Scientist: The target is 5-carboxymethyl-2-hydroxymuconate Delta-isomerase, from Rhodobacterales: MPHIVVEYAGLDLPEGLIEALTEAMAAHPEVPETAVKLRAYRADSFRLLSGETAFVNVTLRLMDTRPEVQHMELADAALAVLETHLPGSCALGVETASIPRSSFRKRGGLSEA
The binder is a nanobody, numbered straight along its chain, and it starts as: QVQLVETGGGLVQAGGSLRLSCAASGNTVIILRIGWYRQAPGKQRELVAAITANGNPSYADSVQGRFTISRDNAKNAVYLQMNSLTPEDTAVYFCNAFALDPGSRIPFGFYWGQGTQVTVSS

Backbone model:
């Protein structure tokens, strides 16, 4: 189950970015399409010491049962999507966070087409 | 079906050089990011270098300044020039790609090569 958390400031997210991020994660053979969930948050205040004028940071929240190489594959894919949609003046970051399967509880899922 | 094939591995003395190649065969896809991972015995696979469709390279800190990644779009191939090799570079090197695949219902794809062995002797 990947939850995709986008944190950003200094620009509006370009059209199609959210769709591409969700689709890129869902394209992985070990990622169920119906498990992909994304949310985006604009920071009210920000400062970058690099001189870049904007940032987009993506955290991929992944079950701890996924192997580390799969974290790397998904992070690389997410970064590739960001690089394709965002200008060079935007700082980009992707990280993964492991979620304990033993304490995760959920309800959800609609009938699939 | 797209397949990635690595070549150029082998045995080399410390301080030497090798050049790895990764070629994509099969259906035409648009590679968005392609690169090299490596795995030493008993260790987890790690990213070494990657290059985007626009030709922007990135490198792991451990190889910065010694390795150079490049791509040849006409041949649909990527290369890793490895200089100043040390025994710590000994590993199986895998090519990995993330691509647009317009023939798929979800129009992206993930691909791995079979790996090529690099051995650096002292």

Colleague: Structures and binding effects here are all computed estimates, and only experiments could confirm them.

Scientist: First, T52→E + F110→Y. In the parent, T52 in CDR2 packs against the target's E83, and F110 in CDR3 lies against the target's A27, H28, E73 and A77. True or false: this mutant no longer binds the target as well as the parent.

Colleague: True, it is predicted to bind far less well, so the parent stays. The model finds no placement it trusts, which leaves no new contacts to read. E52 would bring a negative charge towards the target's own E83, a likely repulsion, but the pair can't tell us how much each substitution costs.

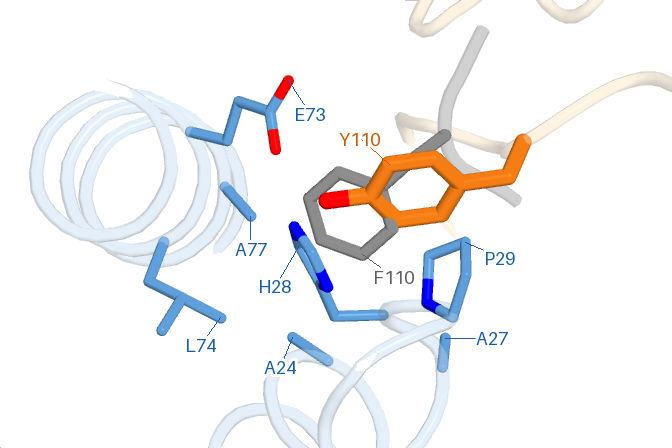
F110→Y in close-up, with the old side chain gray, the new one orange and the target's A24, A27, H28, P29, E73, L74 and A77 blue. The close-ups each come from a single predicted structure, whose polar contacts are dashed; a bond that most other predictions lack is treated as absent in the text.

Scientist: Take position 110 alone, then: F110→V, giving up the same ring against A27, H28, E73 and A77. Would that strengthen the grip?

Colleague: No, the predicted grip weakens greatly, and F110 is kept. Again the modelled complex has no dependable arrangement. Valine is much smaller and has no aromatic ring, so it probably covers too little of the target here.

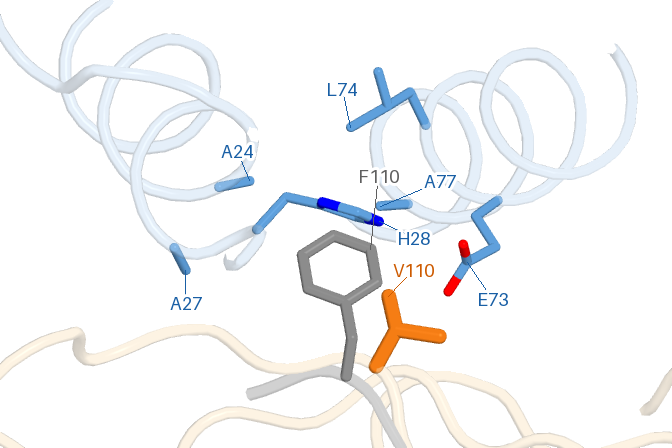
F110→V laid onto the parent's pose, near the target's A24, A27, H28, E73, L74 and A77.

Scientist: Now CDR1. L32 only grazes the target's A80 and T84. Tell me what L32→I does to affinity.

Colleague: Lowers it, by a large predicted margin, so L32 remains. The mutant's pose can't be trusted either. Leucine and isoleucine are equally greasy and equal in size, differing only in where they branch, and such light contacts don't explain so big a loss.

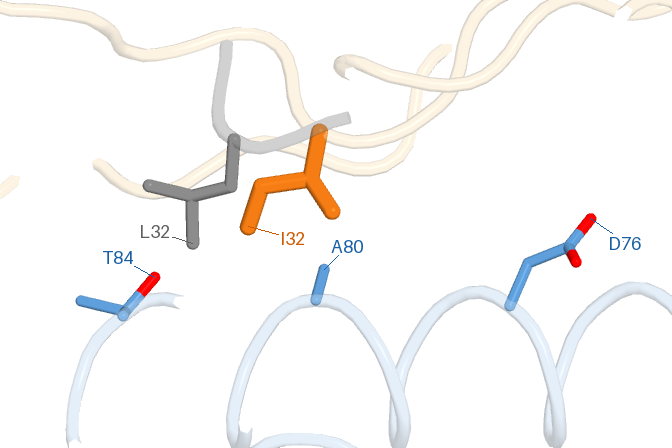
L32→I beside the target's D76, A80 and T84.

Scientist: Back in CDR3, F98 packs among the target's A24, A77, A80 and V81, while F108 covers A20, E23 and A24. Is binding preserved, improved or reduced following F98→I + F108→L?

Colleague: Reduced, and heavily, according to the predictions; the parent is unchanged. The model can't settle on an interface. Both substitutions swap an aromatic ring for a smaller aliphatic chain on a helical surface rich in alanine, which probably loses packing. Which one matters more isn't shown.

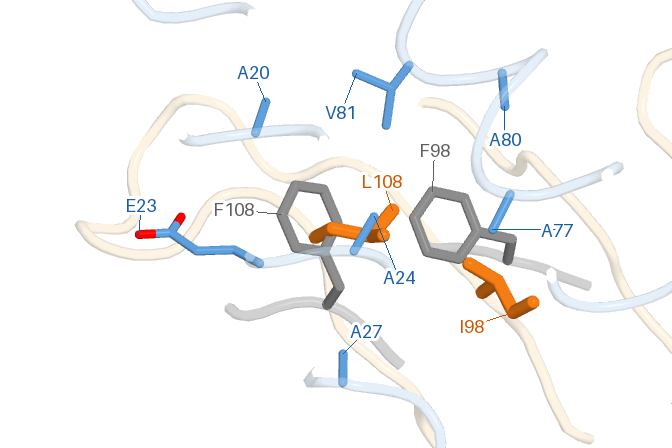
F98→I and F108→L, with the target's A20, E23, A24, A27, A77, A80 and V81.

Scientist: Next to F108 sits P107, which makes only slight contact with the target's E23. Give a verdict on P107→I: tighter, looser or same?

Colleague: Looser, by a wide predicted margin, so P107 stays. No reliable contacts come out of the model. Since P107 hardly meets the target, its value may lie in the loop itself: proline's ring stiffens the backbone, and isoleucine gives that up.

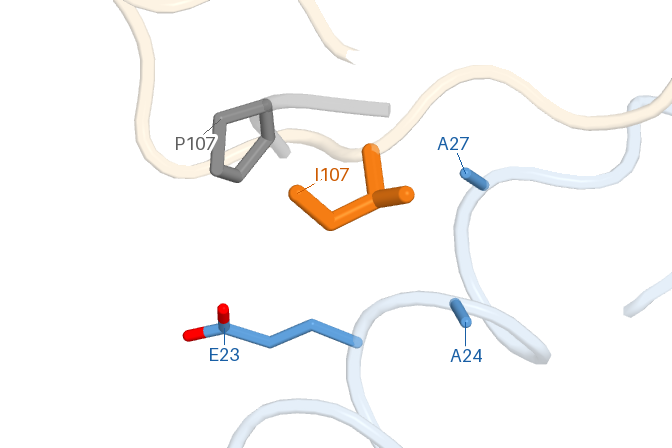
P107→I laid onto the parent's pose, near the target's E23, A24 and A27.

Scientist: Let me separate the earlier pair. With F108 intact, F98→I alone replaces the ring that meets A24, A77, A80 and V81. Up, down or flat?

Colleague: Down, and steeply, in the predictions. The parent keeps F98. The mutant's interface can't be read with confidence, but this substitution alone is enough to do the damage. Isoleucine is smaller and lacks the flat ring, so it likely fills the space between those small residues poorly.

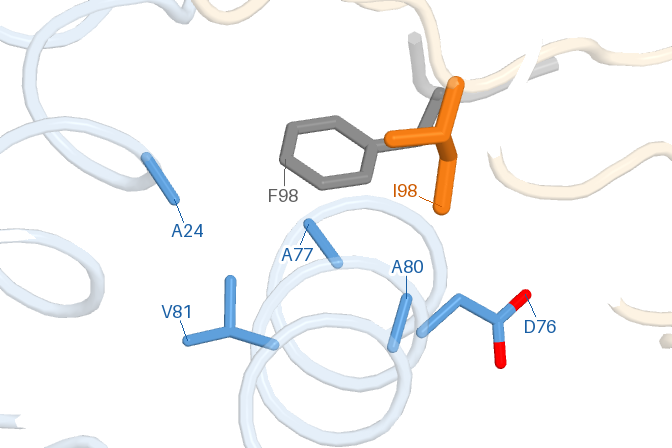
F98→I laid onto the parent's pose, with the target's A24, D76, A77, A80 and V81.

Scientist: Then keep an aromatic ring there and make it larger: F98→W, facing the same four target residues. True or false: the mutant binds less well than the parent.

Colleague: True; the predicted loss is large, and F98 survives again. No convincing pose emerges. Tryptophan keeps the aromatic character but is bulkier, so it may simply be too big for this spot. With isoleucine also failing, size seems to matter in both directions.

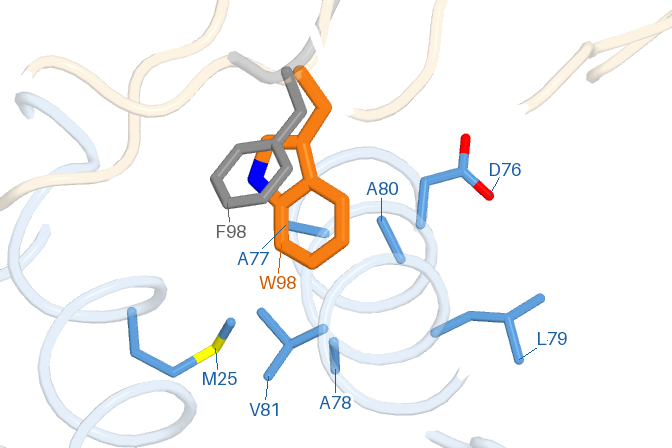
F98→W laid onto the parent's pose, near the target's M25, D76, A77, A78, L79, A80 and V81.

Scientist: N96, also in CDR3, lightly touches the target's E73, and P107 brushes E23. Would N96→K + P107→N strengthen the hold?

Colleague: No, it is predicted to weaken it greatly, and neither substitution is carried forward. A lysine near the acidic E73 looks attractive on charge, yet the model offers no trustworthy contact between them. P107→N also gives up the stiff proline, which may contribute, but the two effects aren't separated.

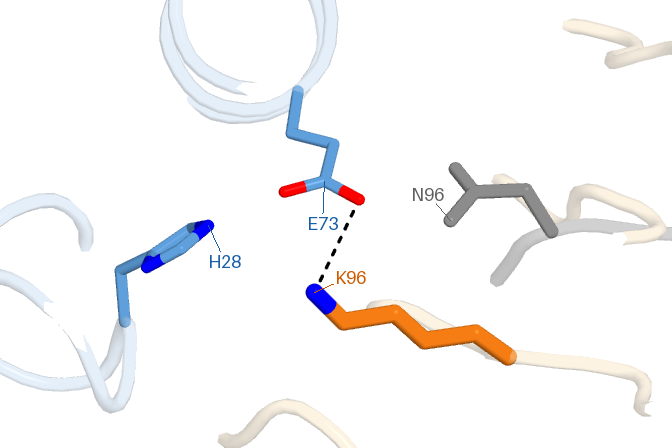
N96→K beside the target's H28 and E73.

Scientist: What about F98→L + G109→A? F98 has its packing on A24, A77, A80 and V81, and G109 just reaches the target's A27. Tell me what the pair does to affinity.

Colleague: Lowers it sharply, by the predictions, so the parent holds. The binding mode is again uncertain. Leucine, like isoleucine, has no ring to offer at 98, a probable part of the loss. Whether the extra methyl group at 109 also hurts can't be told from this mutant.

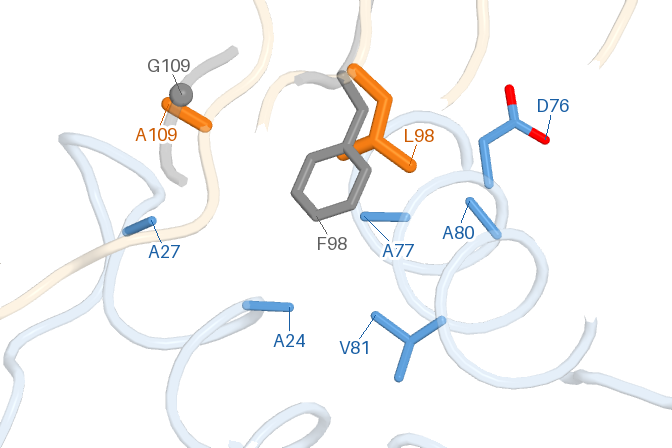
F98→L and G109→A laid onto the parent's pose, with the target's A24, A27, D76, A77, A80 and V81.

Scientist: Return to F110, against A27, H28, E73 and A77, and go larger: F110→W. Is binding preserved, improved or reduced?

Colleague: Improved, a plain predicted gain, so this mutant becomes the parent. W110 packs on H28, P29 and E73, and the binder's Y37 now hydrogen-bonds to E73. Some packing goes: Y37 leaves M72, R45 leaves V69 and F98 leaves V81. The likely benefit is tryptophan's broader aromatic surface against the loop at H28 and P29.

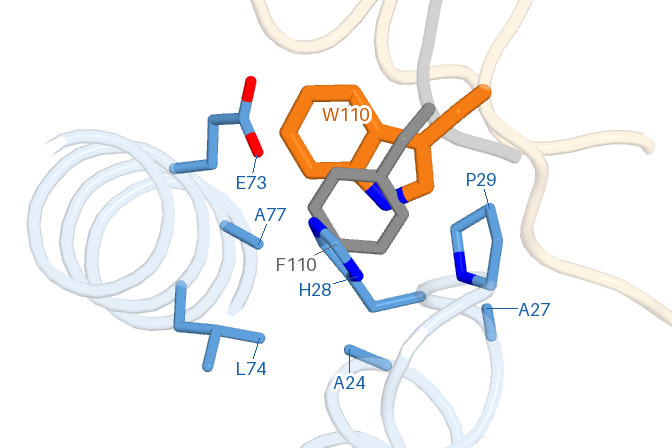
F110→W with the target's A24, A27, H28, P29, E73, L74 and A77.

Scientist: In this new parent, L32 packs on the target's A80, and F108 on A20, E23, A24 and V81. Your verdict on L32→Q + F108→H: tighter, looser or same?

Colleague: Looser, a clear predicted drop though not among the largest, so W110 goes forward without these two. Q32 still meets A80, but H108 has no lasting contact with the target. L100 gains packing on T84, while R105 packs on H85 and its side chain hydrogen-bonds to T84's backbone. Those gains don't make up the difference, perhaps because histidine is too polar for F108's greasy site.

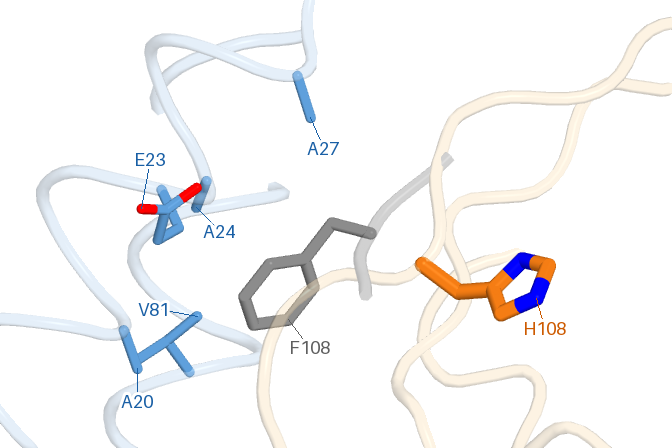
F108→H near the target's A20, E23, A24, A27 and V81.

Scientist: Suppose 108 stays aromatic but grows, with P107 changed too: P107→I + F108→W. P107 barely meets E23, and F108 has the four contacts just named. Up, down or flat?

Colleague: Down, by a large predicted step; the parent stands. Oddly, W108 keeps all four of F108's contacts and adds H85, while I107 touches nothing steadily. The contacts therefore don't explain the fall. Losing proline is a plausible cause, as P107→I also failed alone in the starting design, but F108→W is not cleared.

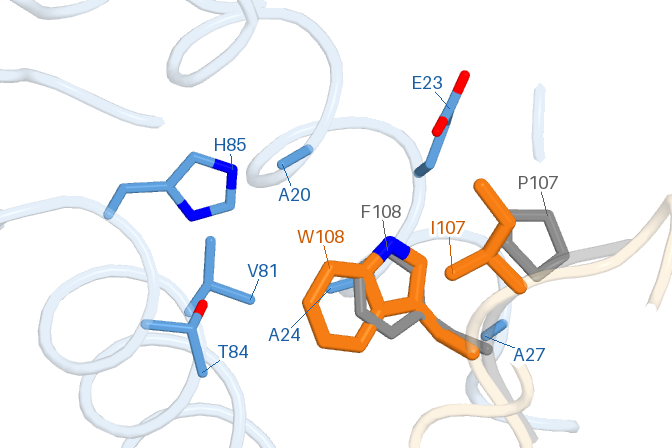
P107→I and F108→W, with the target's A20, E23, A24, A27, V81, T84 and H85.

Scientist: L32→I failed before W110 arrived. Try it again in the present parent, where L32 packs on A80. True or false: it now binds as well as the parent.

Colleague: False; it is predicted to bind far less well, and L32 stays. This time the pose can be read, and I32 still packs on A80. The contact list gives no reason for the loss. All it supports is that this position is sensitive to side-chain shape, even between two greasy residues of equal size.

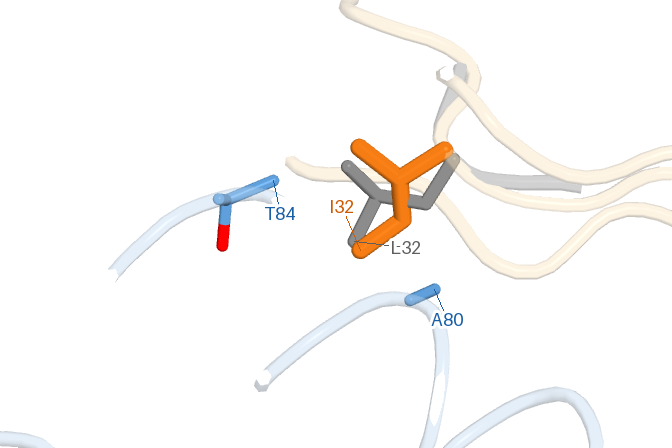
L32→I beside the target's A80 and T84.

Scientist: Now P107→Y + W110→K. P107 has its faint contact with E23, and W110 packs on H28, P29 and E73. Would this strengthen the grip?

Colleague: No, the grip is expected to weaken greatly, and both parent residues remain. The model no longer places the binder with any certainty. Lysine replaces a broad aromatic surface with a thin, charged chain, probably a poor cover for H28 and P29, though P107→Y may share the blame.

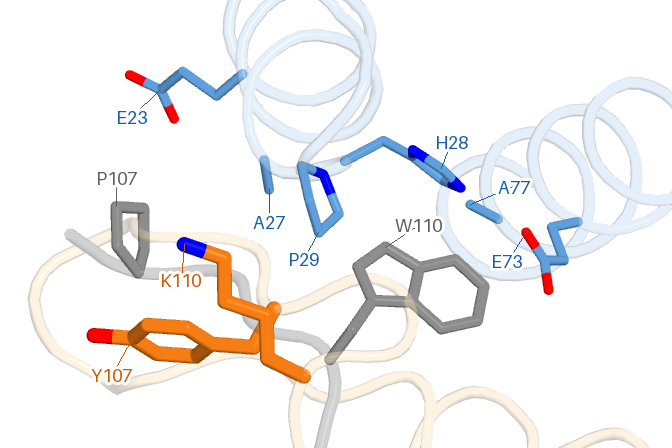
P107→Y and W110→K laid onto the parent's pose, near the target's E23, A27, H28, P29, E73 and A77.

Scientist: Over to CDR2. A53 has no steady contact with the target, while N54 packs on E83 and hydrogen-bonds to it. Tell me what A53→I + N54→G does to affinity.

Colleague: Raises it, by a large predicted margin, and the mutant becomes the parent. I53 packs on A80 and T84, and G54 keeps a hydrogen bond to E83 through its own backbone. N56 gains packing on L79 and W110 on A77, though F98 loses A80. The new greasy contact at 53 is a likely contributor, but the two substitutions were never tested apart.

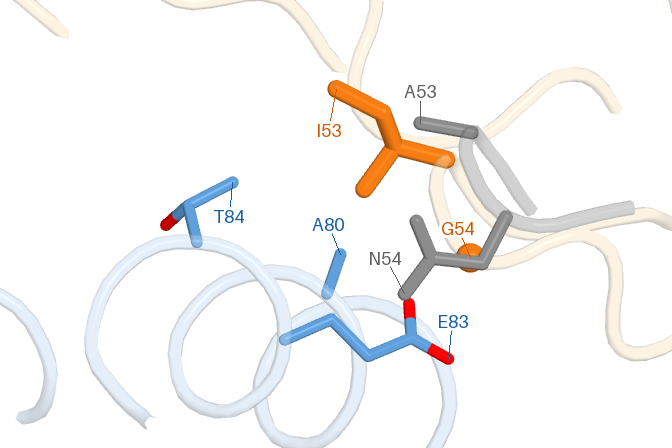
A53→I and N54→G, with the target's A80, E83 and T84.

Scientist: Further along CDR2, S58 just brushes the target's D76; in CDR3, I106 has no steady target contact. Is binding preserved, improved or reduced following S58→N + I106→L?

Colleague: Preserved, as far as the predictions can tell, so the parent isn't replaced. N58 does hydrogen-bond to D76, and T52 gains packing on L79, while L106 still meets nothing. R33 already forms a salt bridge with D76, so another polar contact there may add little.

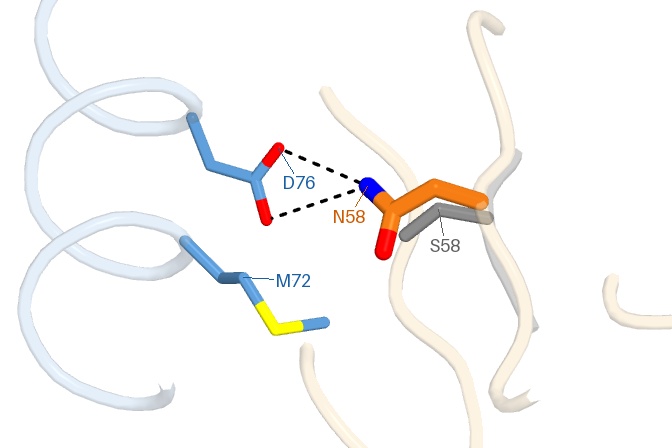
S58→N beside the target's M72 and D76.

Scientist: And I106→L by itself, with no target contact to lose? Tighter, looser or same?

Colleague: Same, within what the predictions can resolve, and I106 is retained. L106 has no steady contact either. Exchanging one greasy residue for another of the same size, out of the target's reach, would be expected to change little.

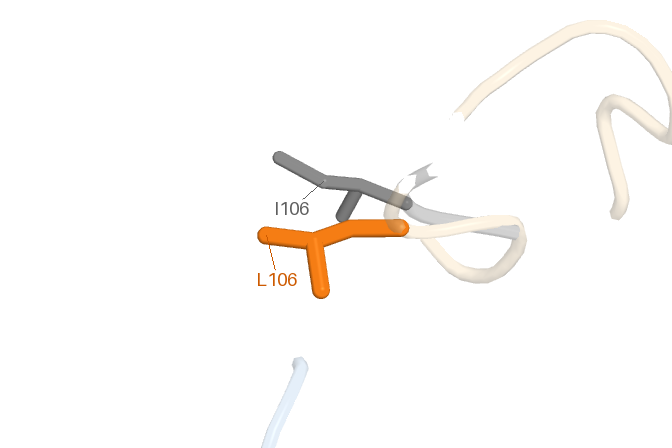
I106→L, with no target residue close enough to be drawn.

Scientist: Last comes N56→S + S58→N. N56 packs on L79 and hydrogen-bonds to E83; S58 only skims D76. Up, down or flat?

Colleague: Flat, in the predictions, and the parent stays. S56 keeps the hydrogen bond to E83 but loses the packing on L79, while N58 gains a hydrogen bond to D76. A small loss and a small gain may be cancelling out.

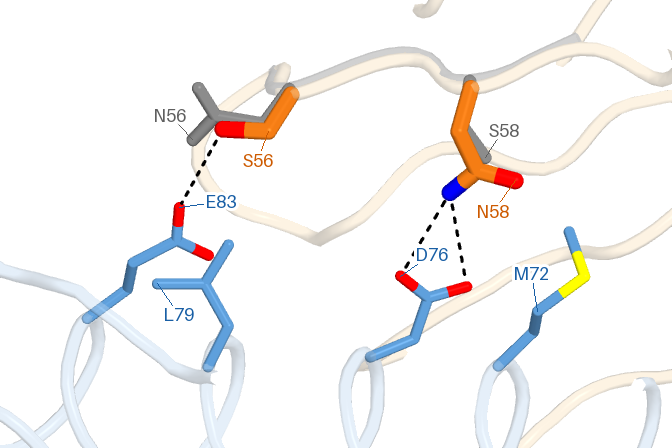
N56→S and S58→N, with the target's M72, D76, L79 and E83.

Scientist: So which design is the overall best?

Colleague: The parent carrying F110→W, A53→I and N54→G, which is predicted to bind far better than the starting design: QVQLVETGGGLVQAGGSLRLSCAASGNTVIILRIGWYRQAPGKQRELVAAITIGGNPSYADSVQGRFTISRDNAKNAVYLQMNSLTPEDTAVYFCNAFALDPGSRIPFGWYWGQGTQVTVSS

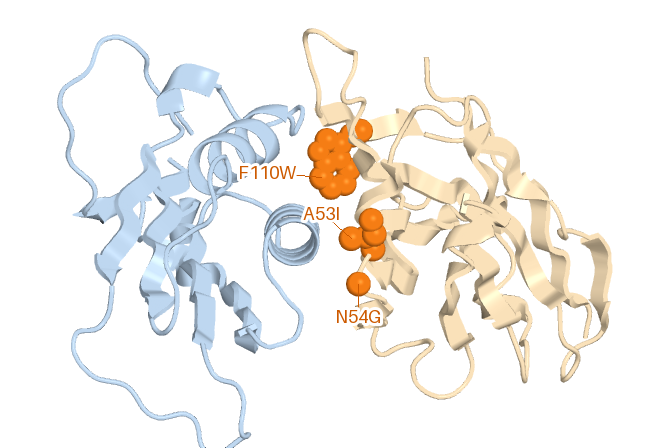
The whole final complex, with the target pale blue, the binder pale orange and the side chains that differ from the start as orange spheres.

Scientist: What does this target want from a binder, then?

Colleague: The predictions favor aromatic side chains from CDR3 over its alanine-rich helices. Position 98 wants phenylalanine: isoleucine and tryptophan each fail alone, and leucine fails alongside G109→A. Position 108 also looks best as phenylalanine, though its alternatives were only tried in pairs. Position 110 favors tryptophan, against H28, P29, E73 and A77; valine fails there alone, and tyrosine and lysine fail in company.

In CDR2, the predictions favor a greasy isoleucine at 53, over A80 and T84, together with glycine at 54, whose backbone bonds to E83. Credit for that gain stays shared.

The target's acidic residues suit partners that are positive or can hydrogen-bond: R33 pairs with D76, Y37 bonds to E73, and T52 and N56 bond to E83. None of this tests R33 or Y37 directly. An acid at 52 is best avoided, though its only trial also changed F110.

Keep L32 and P107 as well. Every mutant that changes either one is predicted to be worse, despite their modest contacts, and P107→I and L32→I each fail alone. Positions 56, 58 and 106 look more forgiving, so they offer less to gain from the substitutions seen here.